Interviewer: The target is bacterial Biofilm stress and motility protein A: MRIPQISAALLFTLLLAGCQFHKTVFPPPYIGAPQEISTYEVKGLTFVTTVTFSGLFAEDLVREYAQKHHYRYYVVTMRSNGLKDRSERVSAMMYR

The starting nanobody, numbered sequentially rather than by an antibody scheme, is: AVQLQASGGGFVQPGGSLRLSCAASGFTPSTNAVGWFRQAPGKEREFVSAIRLRNDKTYYADSVKGRFTISRDNSKNTVYLQMNSLRAEDTATYYCAAGVLTEPAPGTYGYEYYWGQGTQVTVSS

Structure prediction before any mutation:
């Protein structure tokens, strides 16, 4: 049955292509300080680098890193849930 | 490196209070945080509380929230842990640690902790 095989290959290709096609929107207006934004809000921004902070205060340290380096926005890509007896871990992509 | 001294431990009845002190000979500009940890025999060391030296932001483990208060005296390079409403499960050796932010790999940052000697807290039930 030729249609099912063509459909399966096309479906697999579309799934891969779908992962590559993302709609983005512009970020919120810059407020004079670095802001966490979503992965969709990066339209018109330049990606610079990814940083990872481990330990207490990792959320604050990410924001301060962006401030020190004059990045306007950042996207947090990972947060650990080690609240009780564990170190906090945060990874973020920095945008100009 | 920072030299830390934890003190103020002792024996106390349930419901009692103790104040621990963590004194340093001098915190350096690279010291970012001070934390209290505890370890009971046969258990893993657990986080109790921490204070960030830049802005005095504090963190507490859920098990001590509302009962313990961390604070510091900038003029004396001393961090305190006020422990109220003590319970038997608070029995442990308490350690203070200075956290220094490091970059062990490019773009990866983490705290390296420098530990003081522990002080014993025993809450008799």
């Amino acid at each position: 049955m030729r249609i099912p095989q063509i459909s399966a290959a096309l479906l697999f290709t579309l799934l891969l292509a779908g992962c590559q096609f993302h709609k983005t929107v512009f970020p919120p207006p810059y407020i004079g300080a670095p802001q966490e934004i979503s992965t969709y809000e990066v339209k018109g921004l330049t990606f610079v680098t990814t940083v990872t902070f481990s330990g207490l205060f990792a959320e604050d340290l990410v924001r301060e890193y962006a401030q020190k380096h004059h990045y306007r926005y950042y996207v947090v890509t990972m947060r650990s849930n080690g609240l009780k007896d564990r170190s906090e871990r945060v990874s973020a992509m920095m945008y100009r | 490196a920072v030299q830390l001294q934890a003190s103020g431990g002792g024996f106390v009845q349930p419901g009692g209070s103790l104040r621990l002190s963590c004194a340093a000979s001098g915190f350096t500009p690279s010291t970012n945080a001070v934390g209290w940890f505890r370890q009971a025999p046969g258990k893993e060391r657990e986080f109790v509380s921490a204070i960030r030296l830049r802005n005095d932001k504090t963190y507490y483990a859920d098990s001590v929230k509302g009962r313990f208060t961390i604070s510091r005296d900038n003029s004396k390079n001393t961090v305190y842990l006020q422990m109220n409403s003590l319970r038997a499960e608070d029995t442990a050796t308490y350690y203070c640690a200075a956290g220094v932010l490091t970059e062990p790999a490019p773009g990866t940052y983490g705290y390296e902790y420098y530990w003081g000697q522990g002080t014993q807290v025993t809450v008799s039930s």

Designer: Every structure and outcome here is a computed prediction, not an assay result.

Interviewer: Binder Ala105, in CDR3, has no steady contact with the target. Where does the p.Ala105Ser variant land relative to the starting design?

Designer: On par in the predictions, so the starting design remains the incumbent, the best so far. Serine finds no lasting partner either. A few contacts shift elsewhere, but the added hydroxyl seems to lie too far from the target to matter.

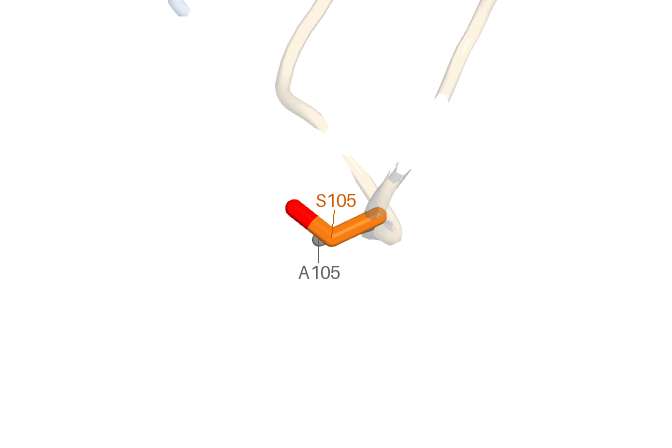
The p.Ala105Ser site, with the old side chain gray and the new one orange; target residues, blue in close-ups, are too distant to appear. Here and below, any dashes link polar atoms that lie close in one sampled model; the discussion ignores those that don't recur across predictions.

Interviewer: Binder Tyr113, also in CDR3, only grazes target Leu56. Does p.Tyr113Phe disrupt association?

Designer: No, predicted association is essentially unaffected, and the incumbent stays. Phenylalanine settles against target Leu56, while binder Leu101 loses target Leu61 and binder Tyr111 loses target Gly55. The gains and losses may cancel.

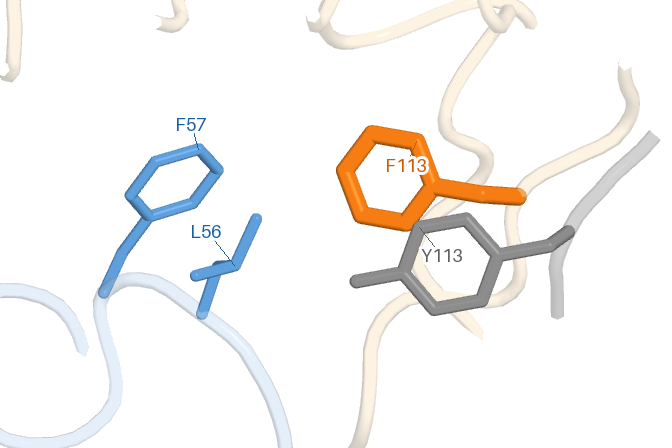
The p.Tyr113Phe mutation beside target Leu56 and Phe57.

Interviewer: In CDR2, binder Arg52 rests against target Phe57 and forms a salt bridge with target Glu64. Does p.Arg52Trp reduce binding?

Designer: Yes, it reduces predicted binding, so it is dropped. The variant has no reliable modelled arrangement, which leaves the reason open. A bulky, largely hydrophobic ring may be a poor neighbour for the target's acidic Asp60 and Glu64.

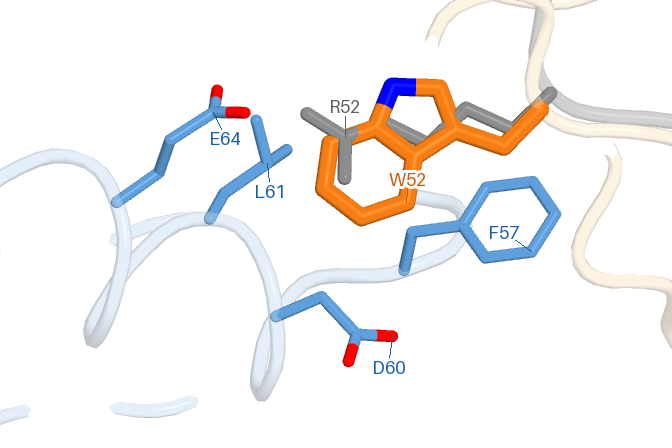
The p.Arg52Trp mutation with target Phe57, Asp60, Leu61 and Glu64.

Interviewer: Binder Tyr109, in CDR3, lies against target Val51, Phe53 and Tyr65, and its backbone hydrogen-bonds to that of target Thr52 and Ser54. Assess whether p.Tyr109Arg damages binding.

Designer: It does; predicted binding suffers badly, and tyrosine stays. No trustworthy placement emerges for the variant. My inference is that this hydrophobic patch between the target's strand and helix suits an aromatic ring much better than a flexible, charged side chain.

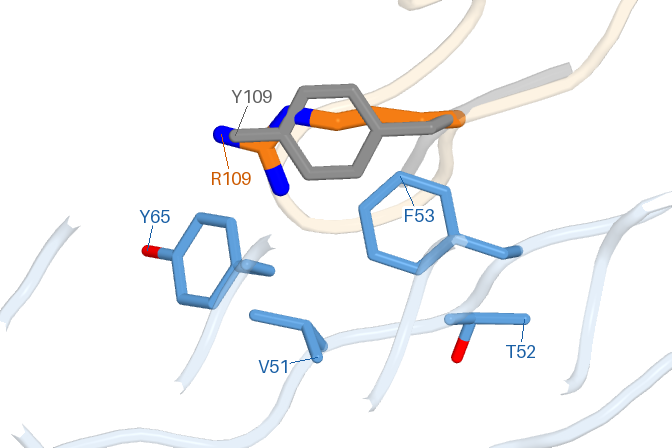
The p.Tyr109Arg mutation with target Val51, Thr52, Phe53 and Tyr65.

Interviewer: Binder Ala50, in CDR2, touches target Phe57. What's the effect of p.Ala50Ile on binding?

Designer: Neutral, as modelled, so it isn't carried forward. Isoleucine reaches target Leu56 as well as Phe57, but binder Ala33 loses its own contact with that ring. The extra bulk seems to redistribute packing without improving it.

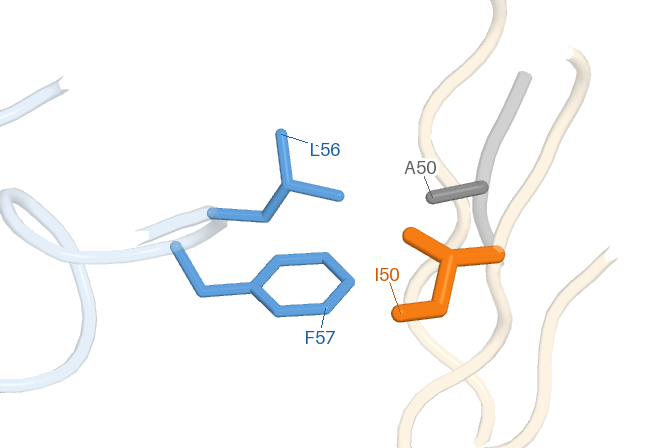
The p.Ala50Ile mutation beside target Leu56 and Phe57.

Interviewer: Back to binder Arg52, with its contacts to target Phe57 and Glu64. Would p.Arg52Leu tighten or loosen the grip?

Designer: Loosen it, by prediction, and the incumbent stands. The complex is too uncertain to read contacts from. Leucine is smaller than tryptophan and still loses ground, which suggests that hydrophobic character beside the acidic helix is the problem, more than size alone.

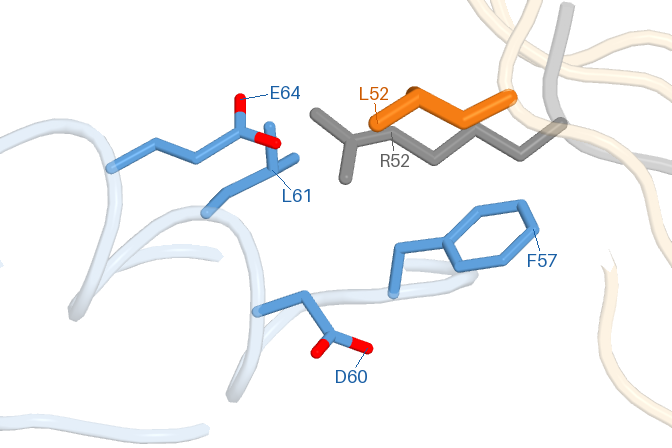
The p.Arg52Leu mutation with target Phe57, Asp60, Leu61 and Glu64.

Interviewer: Binder Leu101, in CDR3, sits against target Phe53 and Leu61. Where does the p.Leu101Val variant land relative to the incumbent?

Designer: Above it in the predictions, so it becomes the incumbent. Valine keeps target Leu61 but gives up Phe53, and binder Tyr111 loses touch with target Leu61. Those contacts don't explain the gain. Possibly a shorter, beta-branched side chain steadies the loop while keeping the spot hydrophobic.

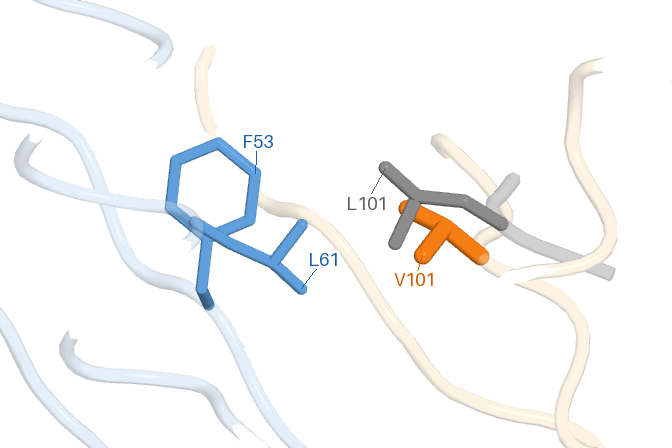
The p.Leu101Val mutation beside target Phe53 and Leu61.

Interviewer: Binder Gly110, in CDR3, just brushes target Ser54. Does p.Gly110Ser disrupt association?

Designer: Yes, predicted association is severely disrupted, and glycine is retained. There is no dependable structure to inspect. Glycine allows close approach and unusual backbone angles, and the loop may need either to lie along the target's strand.

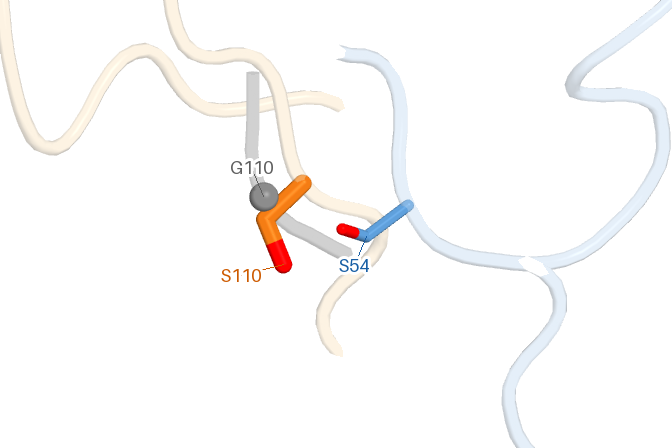
The p.Gly110Ser mutation beside target Ser54.

Interviewer: Binder Arg54, in CDR2, leans on target Glu64 and forms a salt bridge with it. Does p.Arg54Ser reduce binding?

Designer: Yes, computed binding falls, so arginine stays. Serine hardly reaches target Glu64. It probably lacks both the length and the positive charge to engage that carboxylate on the helix.

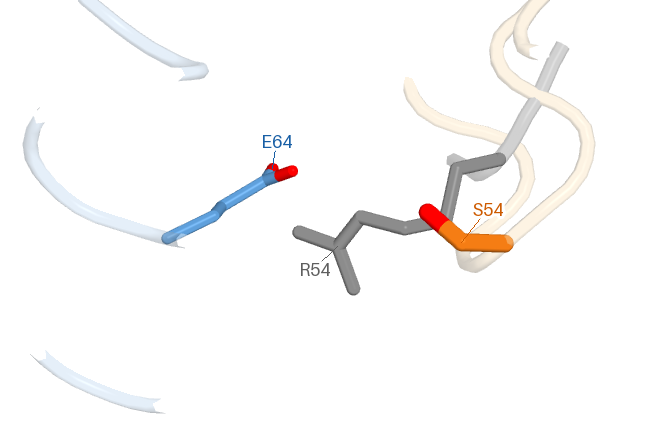
The p.Arg54Ser mutation beside target Glu64.

Interviewer: In the incumbent, Tyr59 of CDR2 contacts target Phe57 and Arg86. Assess whether p.Tyr59Arg damages binding.

Designer: It doesn't; predicted binding is stable, though the incumbent keeps its place. Arginine holds on to target Phe57 but not Arg86. Meanwhile binder Ala50 picks up target Leu56 and binder Lys57 picks up target Phe57, which may compensate.

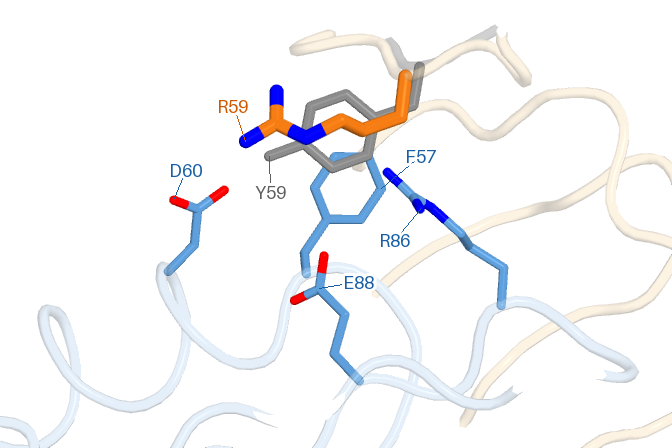
The p.Tyr59Arg mutation with target Phe57, Asp60, Arg86 and Glu88.

Interviewer: Binder Thr102, in CDR3, makes no persistent contact with the target. What's the effect of p.Thr102Val?

Designer: Negative, and the predicted loss is large, so it is discarded. The variant can't be placed with confidence, and contacts offer no explanation. Valine has nearly the same shape, with a methyl replacing the hydroxyl, so that hydroxyl may help support the loop's conformation.

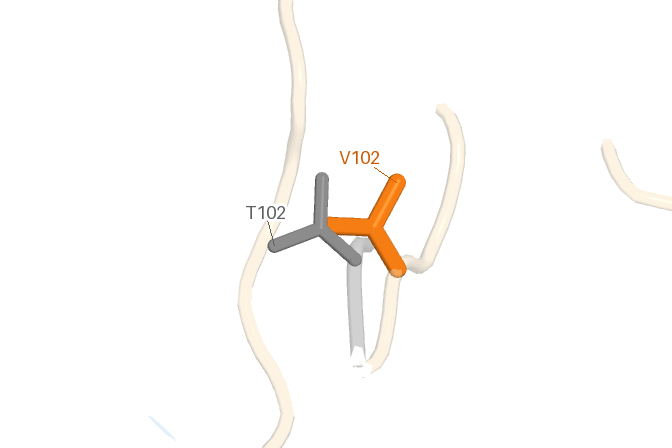
The p.Thr102Val site, with no target residue near enough to be drawn.

Interviewer: Binder Tyr111, in CDR3, lies over the target's loop at Gly55 and Leu56. Would p.Tyr111Leu tighten or loosen the grip?

Designer: It is expected to loosen it, and tyrosine stays. Leucine touches target Leu56 and Phe57 and makes a backbone hydrogen bond with target Ser54, while binder Tyr109 also gains contacts. None of that accounts for the loss; perhaps a broad ring covers this loop better.

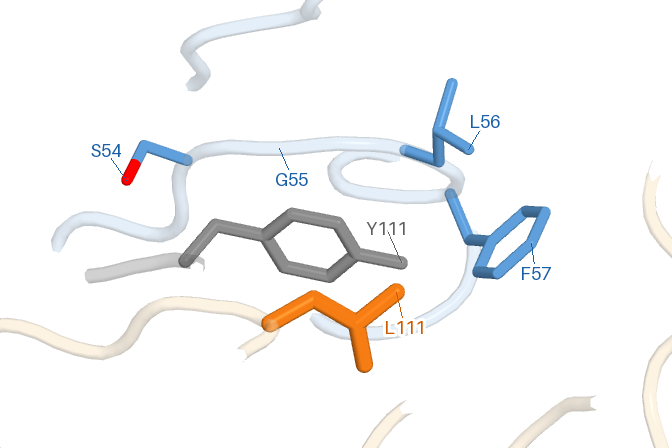
The p.Tyr111Leu mutation with target Ser54, Gly55, Leu56 and Phe57.

Interviewer: Take the same binder tyrosine, over target Gly55 and Leu56. Where does the p.Tyr111Val variant land relative to the incumbent?

Designer: Below it, as computed, so it too is set aside. Valine makes the backbone bond to target Ser54 and touches Gly55, but misses Leu56. With both aliphatic replacements falling short, I infer that tyrosine's flat ring or its hydroxyl matters here.

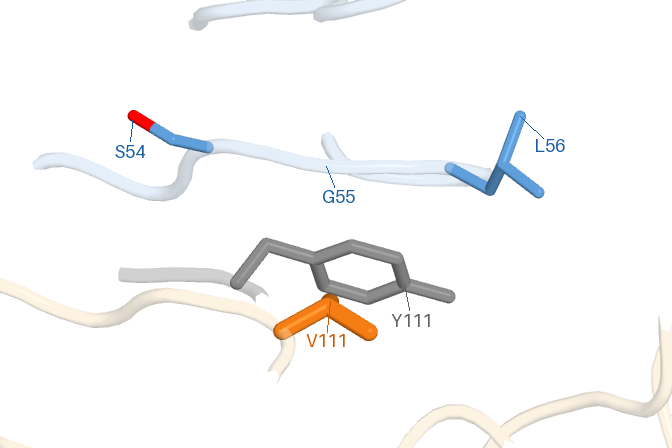
The p.Tyr111Val mutation with target Ser54, Gly55 and Leu56.

Interviewer: In CDR1, binder Asn32 has only glancing contact with target Phe57 and Leu61. Does p.Asn32Met disrupt association?

Designer: Yes, modelled association is heavily disrupted, and asparagine remains. Without a credible bound structure, the cause is uncertain. The target residues nearby are hydrophobic, but methionine may be too long for the space, or the amide may make hydrogen bonds that it can't replace.

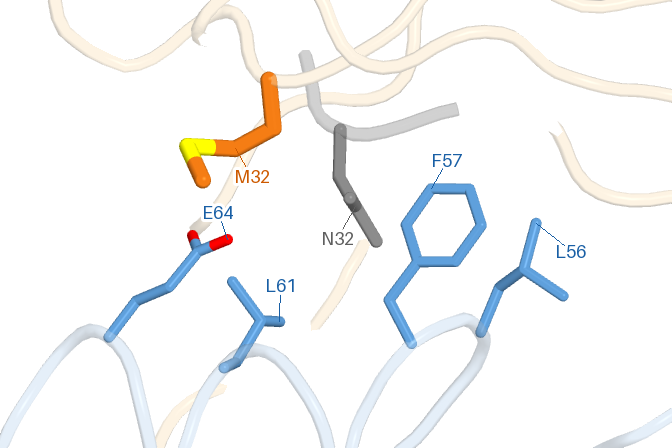
The p.Asn32Met mutation with target Leu56, Phe57, Leu61 and Glu64.

Interviewer: Binder Lys57, in CDR2, forms a salt bridge with target Asp60 and sits near the like charge of target Arg63. Does p.Lys57Arg reduce binding?

Designer: No, predicted binding holds, and the incumbent is unchanged. Arginine keeps the bridge and rests against target Phe57 and Asp60, while binder Tyr109 loses its backbone bond to target Ser54. Either positive side chain appears to serve.

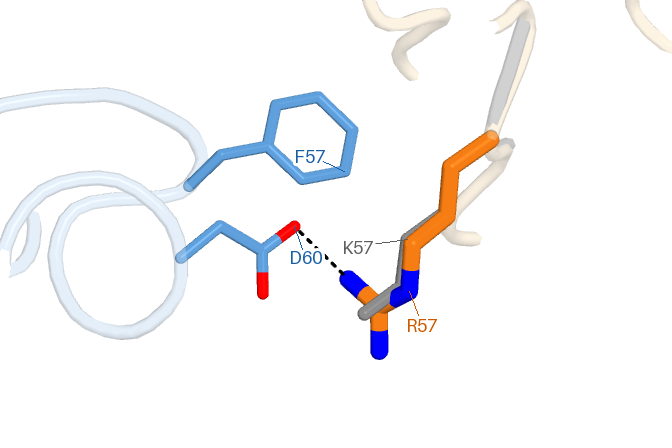
The p.Lys57Arg mutation beside target Phe57 and Asp60.

Interviewer: Binder Ile51, in CDR2, has no consistent target contact. Assess whether p.Ile51Tyr damages binding.

Designer: It doesn't; computed binding is about level, so isoleucine stays. Tyrosine doesn't engage the target either. Elsewhere, binder Tyr109 and Tyr111 gain contacts, while binder Phe47 loses target Leu56 and binder Arg54 loses its bridge to target Glu64. These indirect shifts may offset each other.

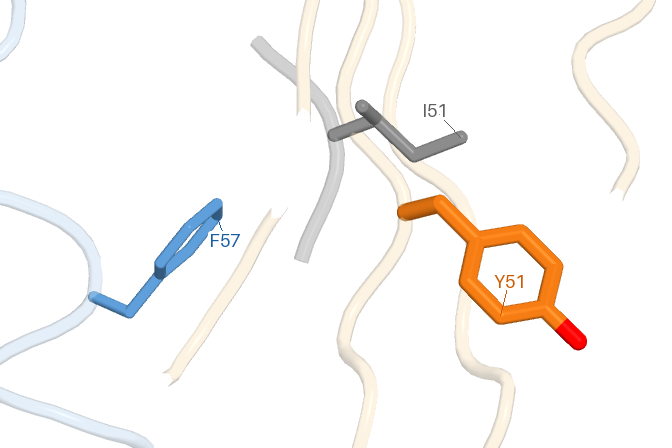
The p.Ile51Tyr mutation with target Phe57.

Interviewer: Binder Arg52 still lies against target Phe57 and pairs with target Glu64. What's the effect of p.Arg52Asn?

Designer: Positive, by prediction, and it joins p.Leu101Val in the incumbent. Asparagine keeps target Phe57 and trades the salt bridge for a hydrogen bond to target Asp60, which binder Asn55 now bonds to as well. Binder Ala50 gains target Leu56 and binder Val101 gains target Phe53, although binder Gly107 and Tyr109 lose their backbone bonds to the target's strand.

The likely lesson is that this position needs a polar partner for the acidic helix, but not necessarily a charge. That fits the tryptophan and leucine results, though those variants lack p.Leu101Val.

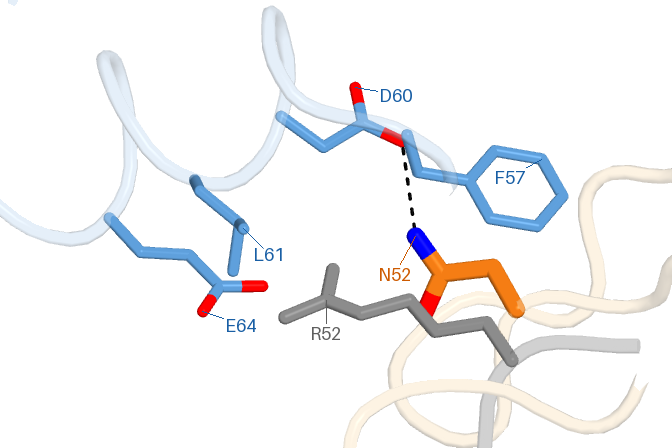
The p.Arg52Asn mutation with target Phe57, Asp60, Leu61 and Glu64.

Interviewer: Which design comes out best overall?

Designer: The one carrying p.Arg52Asn and p.Leu101Val. It is predicted to bind far better than the start, with moderate confidence in the modelled interface. Its sequence is: AVQLQASGGGFVQPGGSLRLSCAASGFTPSTNAVGWFRQAPGKEREFVSAINLRNDKTYYADSVKGRFTISRDNSKNTVYLQMNSLRAEDTATYYCAAGVVTEPAPGTYGYEYYWGQGTQVTVSS

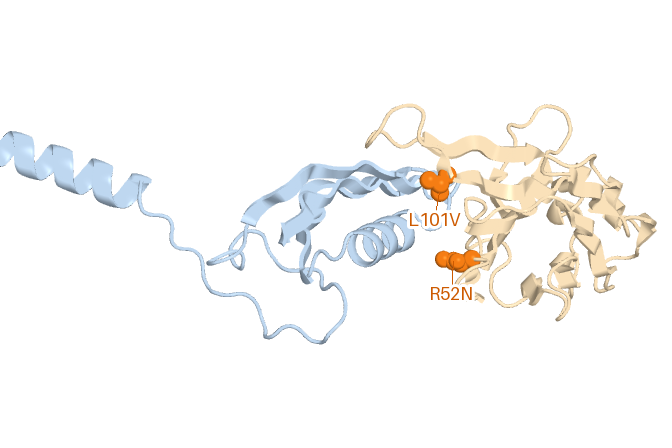
The whole final complex, with the target pale blue, the binder pale orange and the side chains from p.Arg52Asn and p.Leu101Val as orange spheres.

Interviewer: So what does this target want from a binder?

Designer: The predictions favor hydrophobic cover over its strand, loop and adjoining helix. That means the binder's aromatic Tyr109 on target Phe53 and Tyr65, its compact Val101 on target Phe53 and Leu61, and its Tyr111 across target Ser54 to Leu56. The binder's small Ala33 and Ala50 meet target Leu56 and Phe57, while its Phe47 and Tyr59 extend the interface to target Arg86.

Along the acidic face of the helix, they favor polar and positive partners. Binder Asn52 and Asn55 hydrogen-bond to target Asp60, lysine or arginine at binder position 57 pairs with the same carboxylate, and binder Arg54 reaches target Glu64.

Interviewer: And what should be avoided?

Designer: On the binder, the predictions disfavor hydrophobic replacements at 52, serine at 54, arginine at 109 and aliphatic side chains at 111. They also favor keeping Gly110, Thr102 and Asn32, the last of which hydrogen-bonds to the backbone of target Leu56 in the final model. These residues can look dispensable from their sparse contacts, yet the replacement tried at each brings a large predicted loss.